The starting design is a nanobody (VHH) of 112 residues, directed against a phage gp6-like head-tail connector protein from Rhodobacterales.

Target sequence: MTPYLVVPPATMPVDLAALKAHLRVDGYTDNAQIEALQAGAVAMLDGWGGALGRCILPQTWAIDVTGPGPHLLPFPDASDVAVTAEGGALSSVQRNGALGVSVEVQDASAGQDITITAQYALPDARRPAAEVLIKLIVGNWYENRESVVVGMSVNELPMAANALISALRWFRV

Starting nanobody: EVQLVESGGGLVQAGGSLRLSCVASGIDISGDILAWYRQPPGNERDWVATIDDDTLLYADSVKGRFTVSRDNAKNTLYLQMNSLEPEDTATYYCWDHRGNIWGQGTLVTVSS

Backbone model:
Amino acid sequence: MTPYLVVPPATMPVDLAALKAHLRVDGYTDNAQIEALQAGAVAMLDGWGGALGRCILPQTWAIDVTGPGPHLLPFPDASDVAVTAEGGALSSVQRNGALGVSVEVQDASAGQDITITAQYALPDARRPAAEVLIKLIVGNWYENRESVVVGMSVNELPMAANALISALRWFRV
Amino acid sequence: EVQLVESGGGLVQAGGSLRLSCVASGIDISGDILAWYRQPPGNERDWVATIDDDTLLYADSVKGRFTVSRDNAKNTLYLQMNSLEPEDTATYYCWDHRGNIWGQGTLVTVSS
């Protein structure tokens, strides 16, 4: 089941000032470009279809499923799980297991269409790793903004960035 | 000319300790993202640790045993390696994100 975004993140993970300090950039000339590079890095990493297989900043996603479950959620780190159907809210139980987070909807009938929404965010302990990763990606793209490699489909990430992706990545079955 | 030069490698028995140093010249590494990597014999280069200001990140295999640090006054990155295991045997490289610069490596051999 394909999840859909309900509430996007309110901000970007790294302040523009922090990015500019990392890049050793003074003045205002490149602000819009640097902001666009972060947006691109986040789009590559975050949410559904992102390389991390998880959400960085707090955001709300929904899935439409049928029956009481158990239903495997699309990402780890779920909170504020809410279940709704025609007729209103339903009670649910969240379980954390080896395959990820699942939700059982005990009040749902077999064949009943339901919507499960949850908030997702990286645990605070992992947030600094995501910020370093974004700085590395933005730094690489900024330093090579005039030197796109001909014949490549996309700029390759430096080895250090790929290592952090592997350290943060969640695999959903 | 910009260079990173690793030192402090050598032969050590399991359970022992070593401190690696990486001295930068031609650049000021203050405020840079710096990392340690290692390449075990016959294997690919693996990430070990990263430092960004006060943020210290470690590979799971070295957490609790290795400590990354830096001394900006000496323009030097360090890796303190404790409780060494034979699986830690590798050539260790330092890396500076600015300019994607690598050192030449220092060999660490951990014997049983």
């Amino acid at each position: 089941m394909t999840p859909y975004l309900v509430v996007p993140p309110a901000t970007m993970p790294v302040d523009l000032a922090a990015l500019k300090a990392h890049l050793r950039v003074d003045g205002y000339t490149d602000n819009a470009q640097i902001e666009a590079l972060q947006a691109g890095a986040v789009a590559m990493l975050d949410g559904w279809g992102g390389a991390l297989g998880r959400c960085i900043l707090p955001q709300t996603w929904a899935i439409d499923v049928t029956g009481p479950g158990p239903h495997l959620l699309p990402f780890p780190d779920a909170s504020d799980v809410a279940v709704t159907a025609e007729g209103g809210a339903l009670s649910s139980v969240q379980r954390n297991g080896a395959l990820g987070v699942s939700v059982e909807v005990q009040d749902a009938s077999a064949g009943q269409d339901i919507t499960i929404t949850a908030q997702y965010a990286l645990p605070d302990a992992r947030r600094p790793a995501a910020e370093v990763l974004i700085k590395l990606i933005v730094g690489n793209w900024y330093e090579n903004r005039e030197s796109v490699v001909v014949g490549m489909s996309v700029n390759e990430l430096p080895m250090a960035a790929n290592a952090l992706i592997s350290a943060l990545r969640w695999f959903r079955v | 000319e910009v260079q990173l030069v690793e030192s402090g490698g050598g032969l050590v028995q399991a359970g022992g300790s070593l401190r690696l140093s990486c001295v930068a010249s031609g650049i000021d590494i203050s405020g840079d993202i710096l990392a340690w990597y290692r390449q075990p014999p016959g294997n690919e280069r693996d990430w070990v640790a990263t430092i960004d200001d006060d943020t210290l990140l470690y590979a799971d295999s070295v957490k609790g045993r290795f400590t990354v640090s830096r001394d900006n006054a000496k323009n030097t990155l360090y890796l303190q390696m404790n409780s060494l295991e034979p699986e830690d045997t590798a050539t260790y490289y330092c890396w500076d994100h600015r300019g994607n610069i690598w050192g030449q490596g220092t060999l660490v051999t951990v014997s049983s």

Residues are numbered sequentially along each chain, not by an antibody scheme. All structures and binding effects described here come from computation, not from experiment.

The nanobody lies across a largely helical surface. In CDR1, its Asp28, Ser30 and Asp32 gather around the target's Arg24, while Ile33 rests against the target's His22, Val132, Lys135 and Leu136. CDR2 covers the region around Val132, and CDR3 reaches His22, Arg24, Leu136 and Ala160. The nanobody's framework residues Tyr37, Arg45, Trp47 and Trp102 meet the target between Met159 and Leu164. Each step mutates the parent, meaning the best design so far.

## Step 1: Leu57 to Asp

With Leu57 to Asp installed in CDR2, the nanobody is predicted to be a far inferior binder. Leucine lies against the target's Ala129, Val132 and Leu164, whereas the aspartate variant has no reliable pose. A carboxylate would probably give up water here without finding a polar partner. The parent is retained.

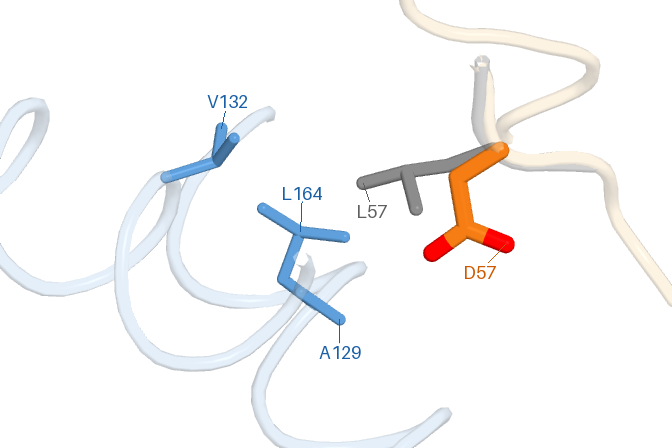
Leu57 to Asp, laid onto the parent's pose, with the old side chain gray, the new one orange and the target's Ala129, Val132 and Leu164 blue. Dashes in these pictures mark polar contacts in a single prediction; the text follows the consensus of the predictions, so the two can differ.

## Step 2: Thr50 to Ser

Owing to Thr50 to Ser, also in CDR2, the modelled complex weakens. Threonine only grazes the target's Val132, yet without its methyl group the nanobody cannot be placed with confidence. So faint a contact hardly explains the loss. Threonine stays.

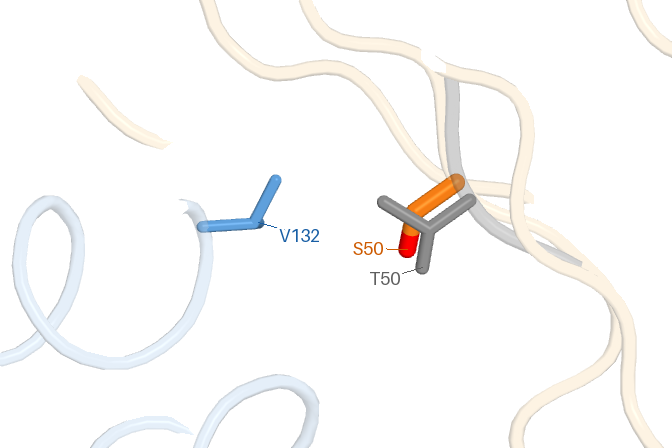
Thr50 to Ser beside the target's Val132.

## Step 3: Ile33 to Val and Asp52 to Pro

The predicted annotation for Ile33 to Val with Asp52 to Pro is strongly affinity-reducing, and the pose becomes uncertain. Valine shortens a CDR1 side chain that touches the target's His22, Val132, Lys135 and Leu136. Proline removes CDR2's salt bridge to Lys135 and constrains the backbone. Either could be responsible, and neither is kept.

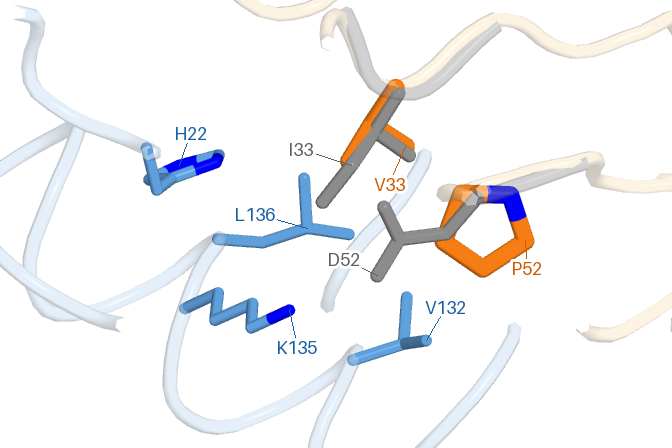
Ile33 to Val and Asp52 to Pro, laid onto the parent's pose, with the target's His22, Val132, Lys135 and Leu136.

## Step 4: Asp28 to Thr and Ile33 to Leu

Next to the parent, the variant combining Asp28 to Thr and Ile33 to Leu is expected to bind far worse. No dependable pose emerges. Asp28 hydrogen-bonds to the target's Arg24 through the backbone, which threonine could also do, although the negative charge goes. Leucine preserves the size of Ile33 but moves its branch point. The effects cannot be separated, and both mutations are dropped.

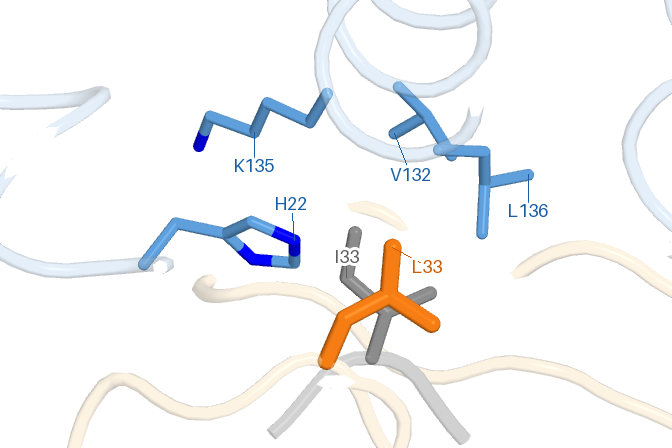
Ile33 to Leu among the target's His22, Val132, Lys135 and Leu136.

## Step 5: Trp95 to Tyr

Applied to CDR3, Trp95 to Tyr is predicted to be beneficial for binding. Tryptophan touches the target's Leu136 and Ala160, while tyrosine holds no consistent contact. The nanobody's Trp47 trades Leu164 for Ala160, and its His97 loses both packing and a hydrogen bond with His22. These contacts do not explain the gain, though a smaller ring may ease crowding. This variant becomes the parent.

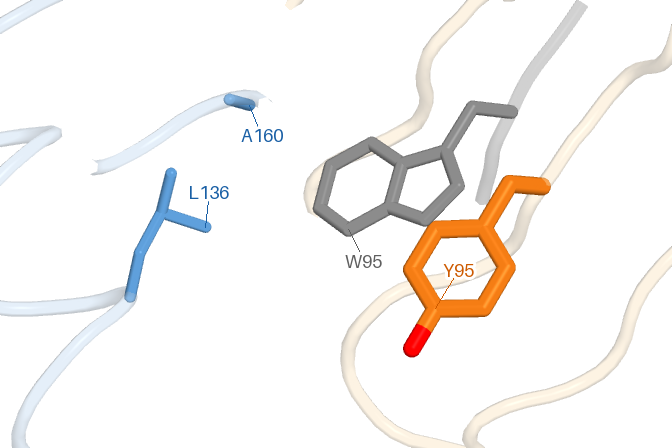
Trp95 to Tyr near the target's Leu136 and Ala160.

## Step 6: Thr55 to Met

Once Thr55 to Met is introduced in CDR2, the nanobody becomes a much weaker binder in the prediction. Threonine sits against the target's Pro128 and Val132; with methionine, the placement is unresolved. A long, unbranched chain may suit this spot less well than a compact one. The mutation is discarded.

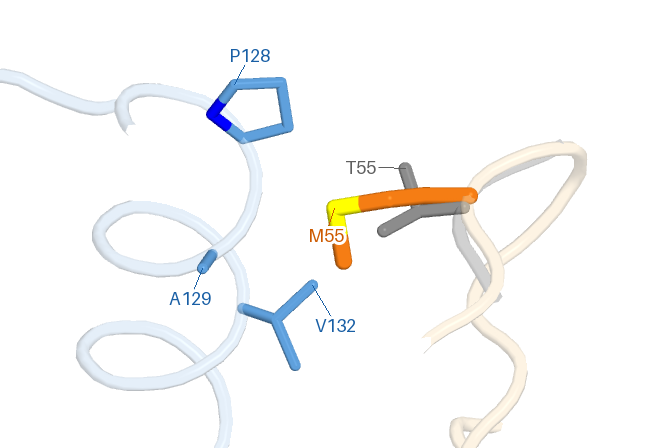
Thr55 to Met with the target's Pro128, Ala129 and Val132.

## Step 7: Arg98 to Lys

With Arg98 to Lys installed in CDR3, the nanobody is modelled as an inferior binder. Arginine lies against the target's Arg24 despite their like charges. Lysine still touches Arg24 and adds a hydrogen bond to the Leu23 backbone and a salt bridge with Glu143. Those additions would not suggest a loss, but perhaps a broad, flat group stacks better on Arg24. Arginine remains.

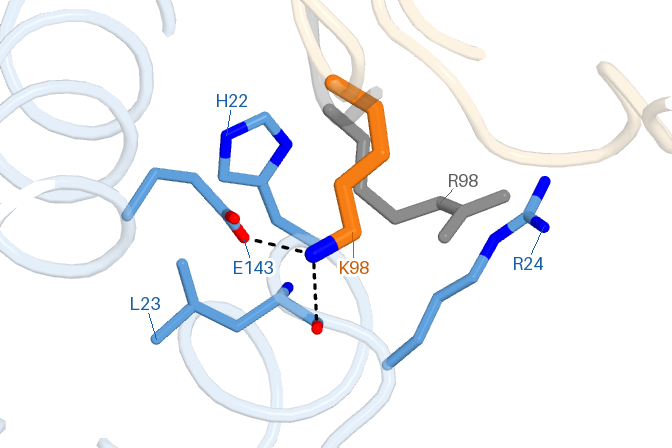
Arg98 to Lys with the target's His22, Leu23, Arg24 and Glu143.

## Step 8: Asp32 to Leu and Thr50 to Arg

Owing to Asp32 to Leu and Thr50 to Arg together, the computed complex weakens sharply and lacks a trustworthy pose. Leucine cannot reproduce the salt bridge from Asp32 to the target's Arg24. Arginine brings a charge to where threonine skims the nonpolar Val132 and Ala160. Both are plausible liabilities, and the pair is rejected.

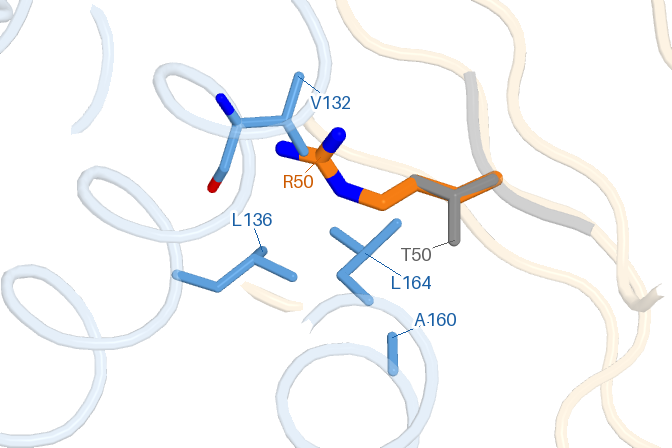
Thr50 to Arg, laid onto the parent's pose, with the target's Val132, Leu136, Ala160 and Leu164.

## Step 9: Ser30 to Gly

The predicted annotation for Ser30 to Gly in CDR1 is essentially affinity-neutral. Both residues make a backbone hydrogen bond to the target's Arg24, which suggests that the serine side chain contributes little. With no clear gain, the parent stands.

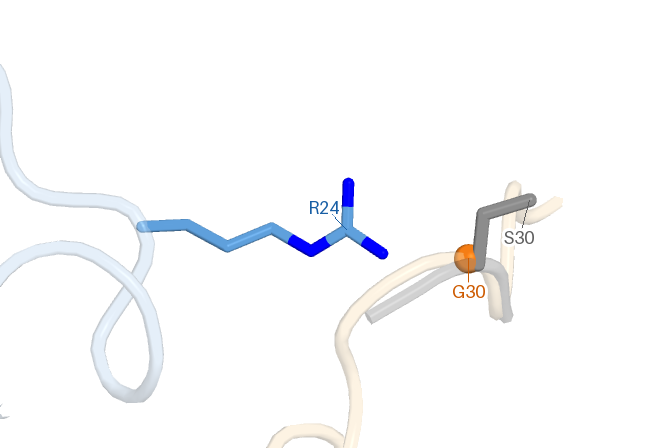
Ser30 to Gly beside the target's Arg24.

## Step 10: Asp32 to Ala

Next to the parent, the Asp32 to Ala variant is predicted to bind worse. Alanine makes no lasting contact in place of the salt bridge to the target's Arg24, and the nanobody's Ser30 also loses its backbone bond to that residue. The carboxylate thus appears to help hold CDR1 against the arginine. Aspartate is kept.

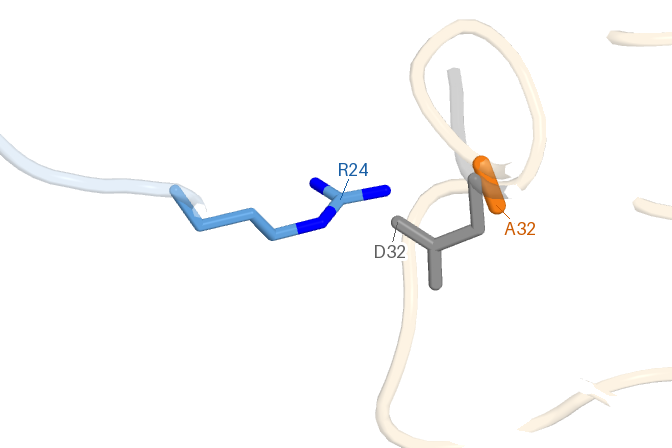
Asp32 to Ala beside the target's Arg24.

## Step 11: Thr50 to Ile and Leu57 to Phe

Applied jointly, Thr50 to Ile and Leu57 to Phe are predicted to be highly detrimental to binding, leaving the pose in doubt. Both enlarge CDR2 side chains near the target's Val132, and phenylalanine must also fit where leucine meets Ala129 and Leu164. Nonpolar character is evidently not enough, although the fault cannot be assigned to either alone. Neither is carried forward.

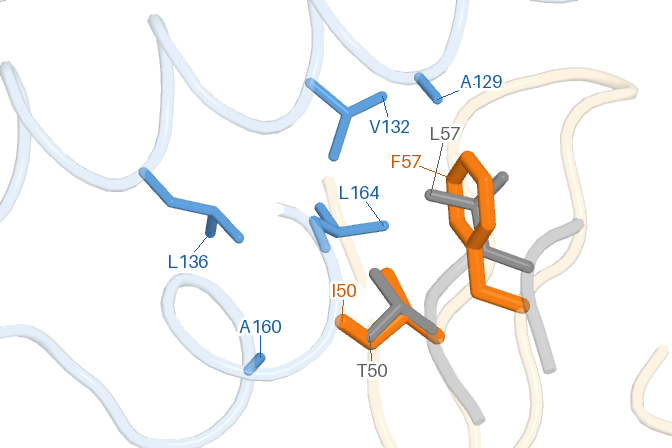
Leu57 to Phe and Thr50 to Ile with the target's Ala129, Val132, Leu136, Ala160 and Leu164.

## Step 12: Thr55 to Ile

Once Thr55 to Ile is introduced, the nanobody is expected to be neither appreciably tighter nor weaker. Isoleucine preserves the contacts with the target's Pro128 and Val132. Unlike methionine, it shares threonine's branching at the beta carbon, so shape may matter more here than the hydroxyl. The parent is unchanged.

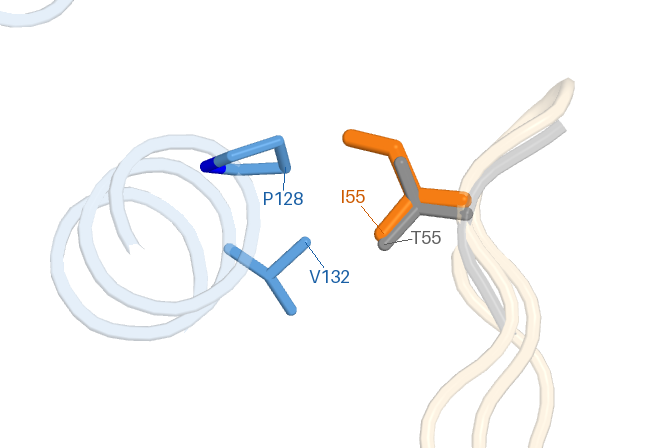
Thr55 to Ile against the target's Pro128 and Val132.

## Step 13: Thr50 to Tyr

With Thr50 to Tyr installed, the prediction is for a far inferior binder with no settled pose. Threonine's light touch on the target's Val132 and Ala160 may leave some room, but apparently not of a shape that accepts a rigid aromatic ring. Tyrosine is not adopted.

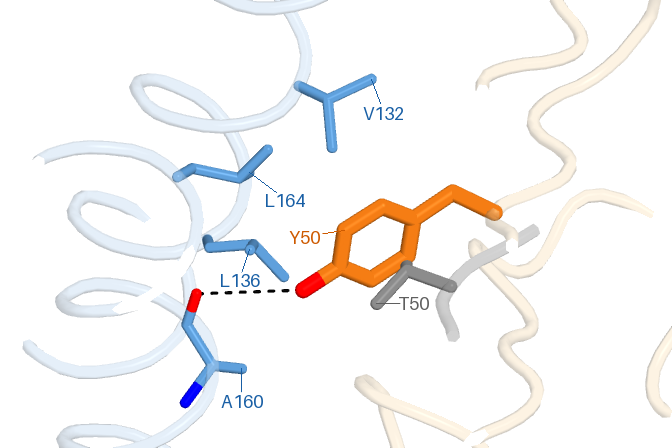
Thr50 to Tyr with the target's Val132, Leu136, Ala160 and Leu164.

## Step 14: Thr50 to Gly

Owing to Thr50 to Gly, the modelled complex weakens. Even the marginal contacts with the target's Val132 and Ala160 fade. Taken with the serine result, this suggests that shrinking the side chain leaves a gap or loosens the nanobody's own structure. Threonine again stays.

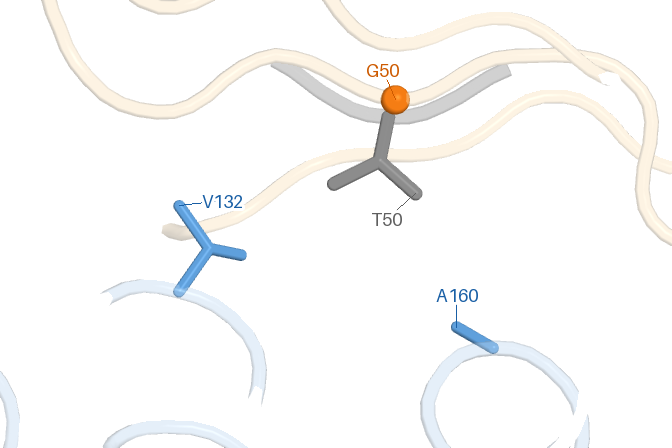
Thr50 to Gly near the target's Val132 and Ala160.

## Step 15: Leu57 to Trp

The predicted annotation for Leu57 to Trp is affinity-reducing. Tryptophan keeps the contact with the target's Ala129 but loses Val132 and Leu164, and the nanobody shifts. Its Ile33 leaves Leu136, Tyr37 moves from Met159 to Ala163, Trp47 moves from Ala160 to Leu164, and Thr50 closes on Val132. The bulky ring seems to fit only by displacing the interface, so leucine is retained.

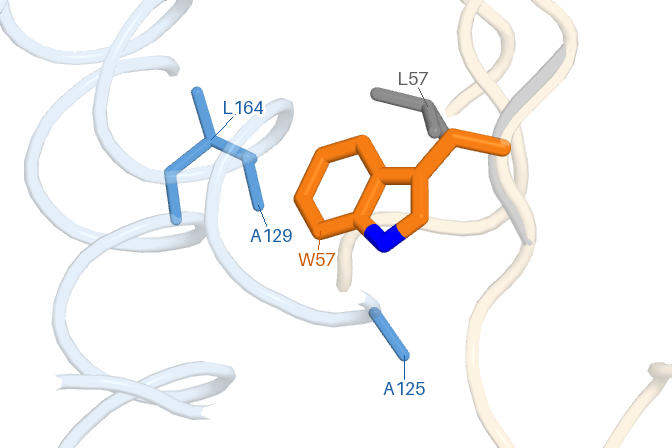
Leu57 to Trp, with the parent laid onto the new pose, beside the target's Ala125, Ala129 and Leu164.

## Step 16: Thr50 to Met and Arg98 to Tyr

Next to the parent, the variant with Thr50 to Met and Arg98 to Tyr is predicted to bind better. Methionine makes full contact with the target's Leu136 and Ala160, perhaps because its flexible, uncharged chain adapts to the space. Tyrosine lies against Leu23 and Arg24, offering a flat face without charge repulsion. The nanobody's Ser30 loses its backbone bond to Arg24. The gain belongs to the pair, and both mutations enter the parent.

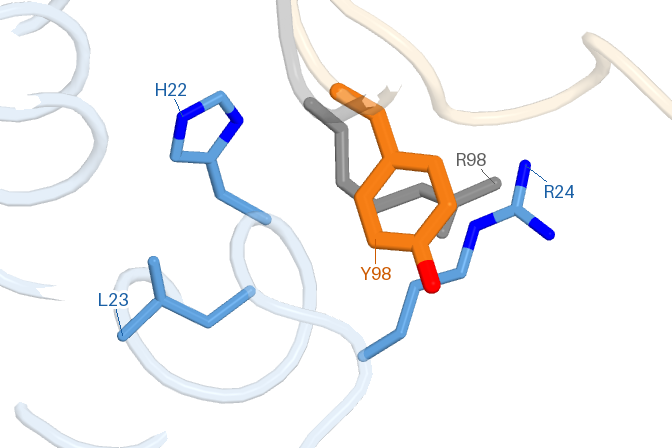
Arg98 to Tyr with the target's His22, Leu23 and Arg24.

## Step 17: His97 to Gly

Applied to CDR3, His97 to Gly is predicted to be strongly beneficial for binding. Histidine rests on the target's Leu136, whereas glycine only brushes Leu136 and His22. Meanwhile the nanobody's Tyr37 exchanges Met159 for Ala163, and Trp47 moves from Ala160 and Ala163 to Leu164 and Ala167. Removing the ring, or freeing the backbone, may let the whole face seat more comfortably. The mutation is kept.

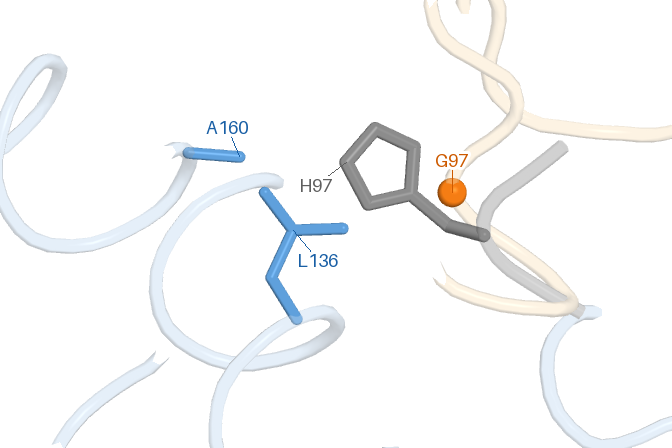
His97 to Gly near the target's Leu136 and Ala160.

## The resulting design

The best design overall carries Thr50 to Met, Trp95 to Tyr, His97 to Gly and Arg98 to Tyr. It is predicted to bind far better than the start, with a confidently modelled interface.

Final nanobody: EVQLVESGGGLVQAGGSLRLSCVASGIDISGDILAWYRQPPGNERDWVAMIDDDTLLYADSVKGRFTVSRDNAKNTLYLQMNSLEPEDTATYYCYDGYGNIWGQGTLVTVSS

In this complex, the nanobody's Met50 contacts the target's Val132 and Leu164, Tyr95 reaches Leu136 and Ala160, and Leu57 lies on Pro128 and Ala129. Its framework Asp60 forms a salt bridge with Arg126.

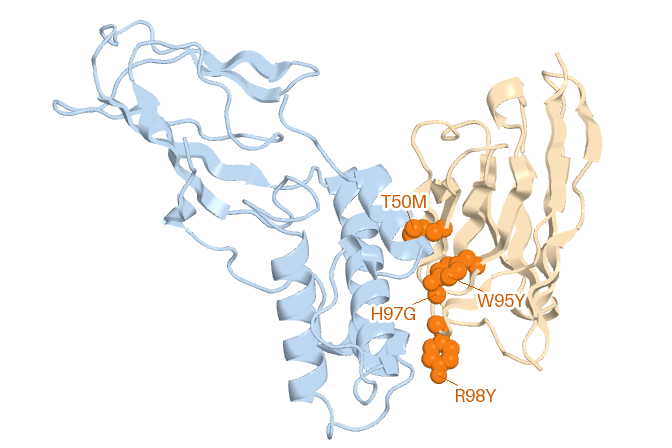
The final complex, with the target pale blue, the nanobody pale orange and the side chains that differ from the start as orange spheres.

## What this target wants

The predictions favor fitted, uncharged side chains over the target's nonpolar patch of Val132, Leu136, Ala160 and Leu164. On the nanobody, this means tyrosine at 95, leucine at 57 and threonine or isoleucine at 55, with glycine leaving room at 97. Ile33 is best preserved, although it was never changed alone. Methionine at 50 and tyrosine at 98, which faces the target's Leu23 and Arg24, are favored as a pair. The framework aromatics Tyr37, Trp47 and Trp102 complete the modelled surface but were not varied.

Around this patch, the models pair acidic nanobody residues with basic target residues: Asp32 with Arg24, Asp52 with Lys135 and Asp60 with Arg126. Only Asp32 is supported by a single mutation. The predictions disfavor removing its charge, placing aspartate or tryptophan at 57, methionine at 55 or lysine at 98, and either shrinking position 50 or giving it an aromatic ring.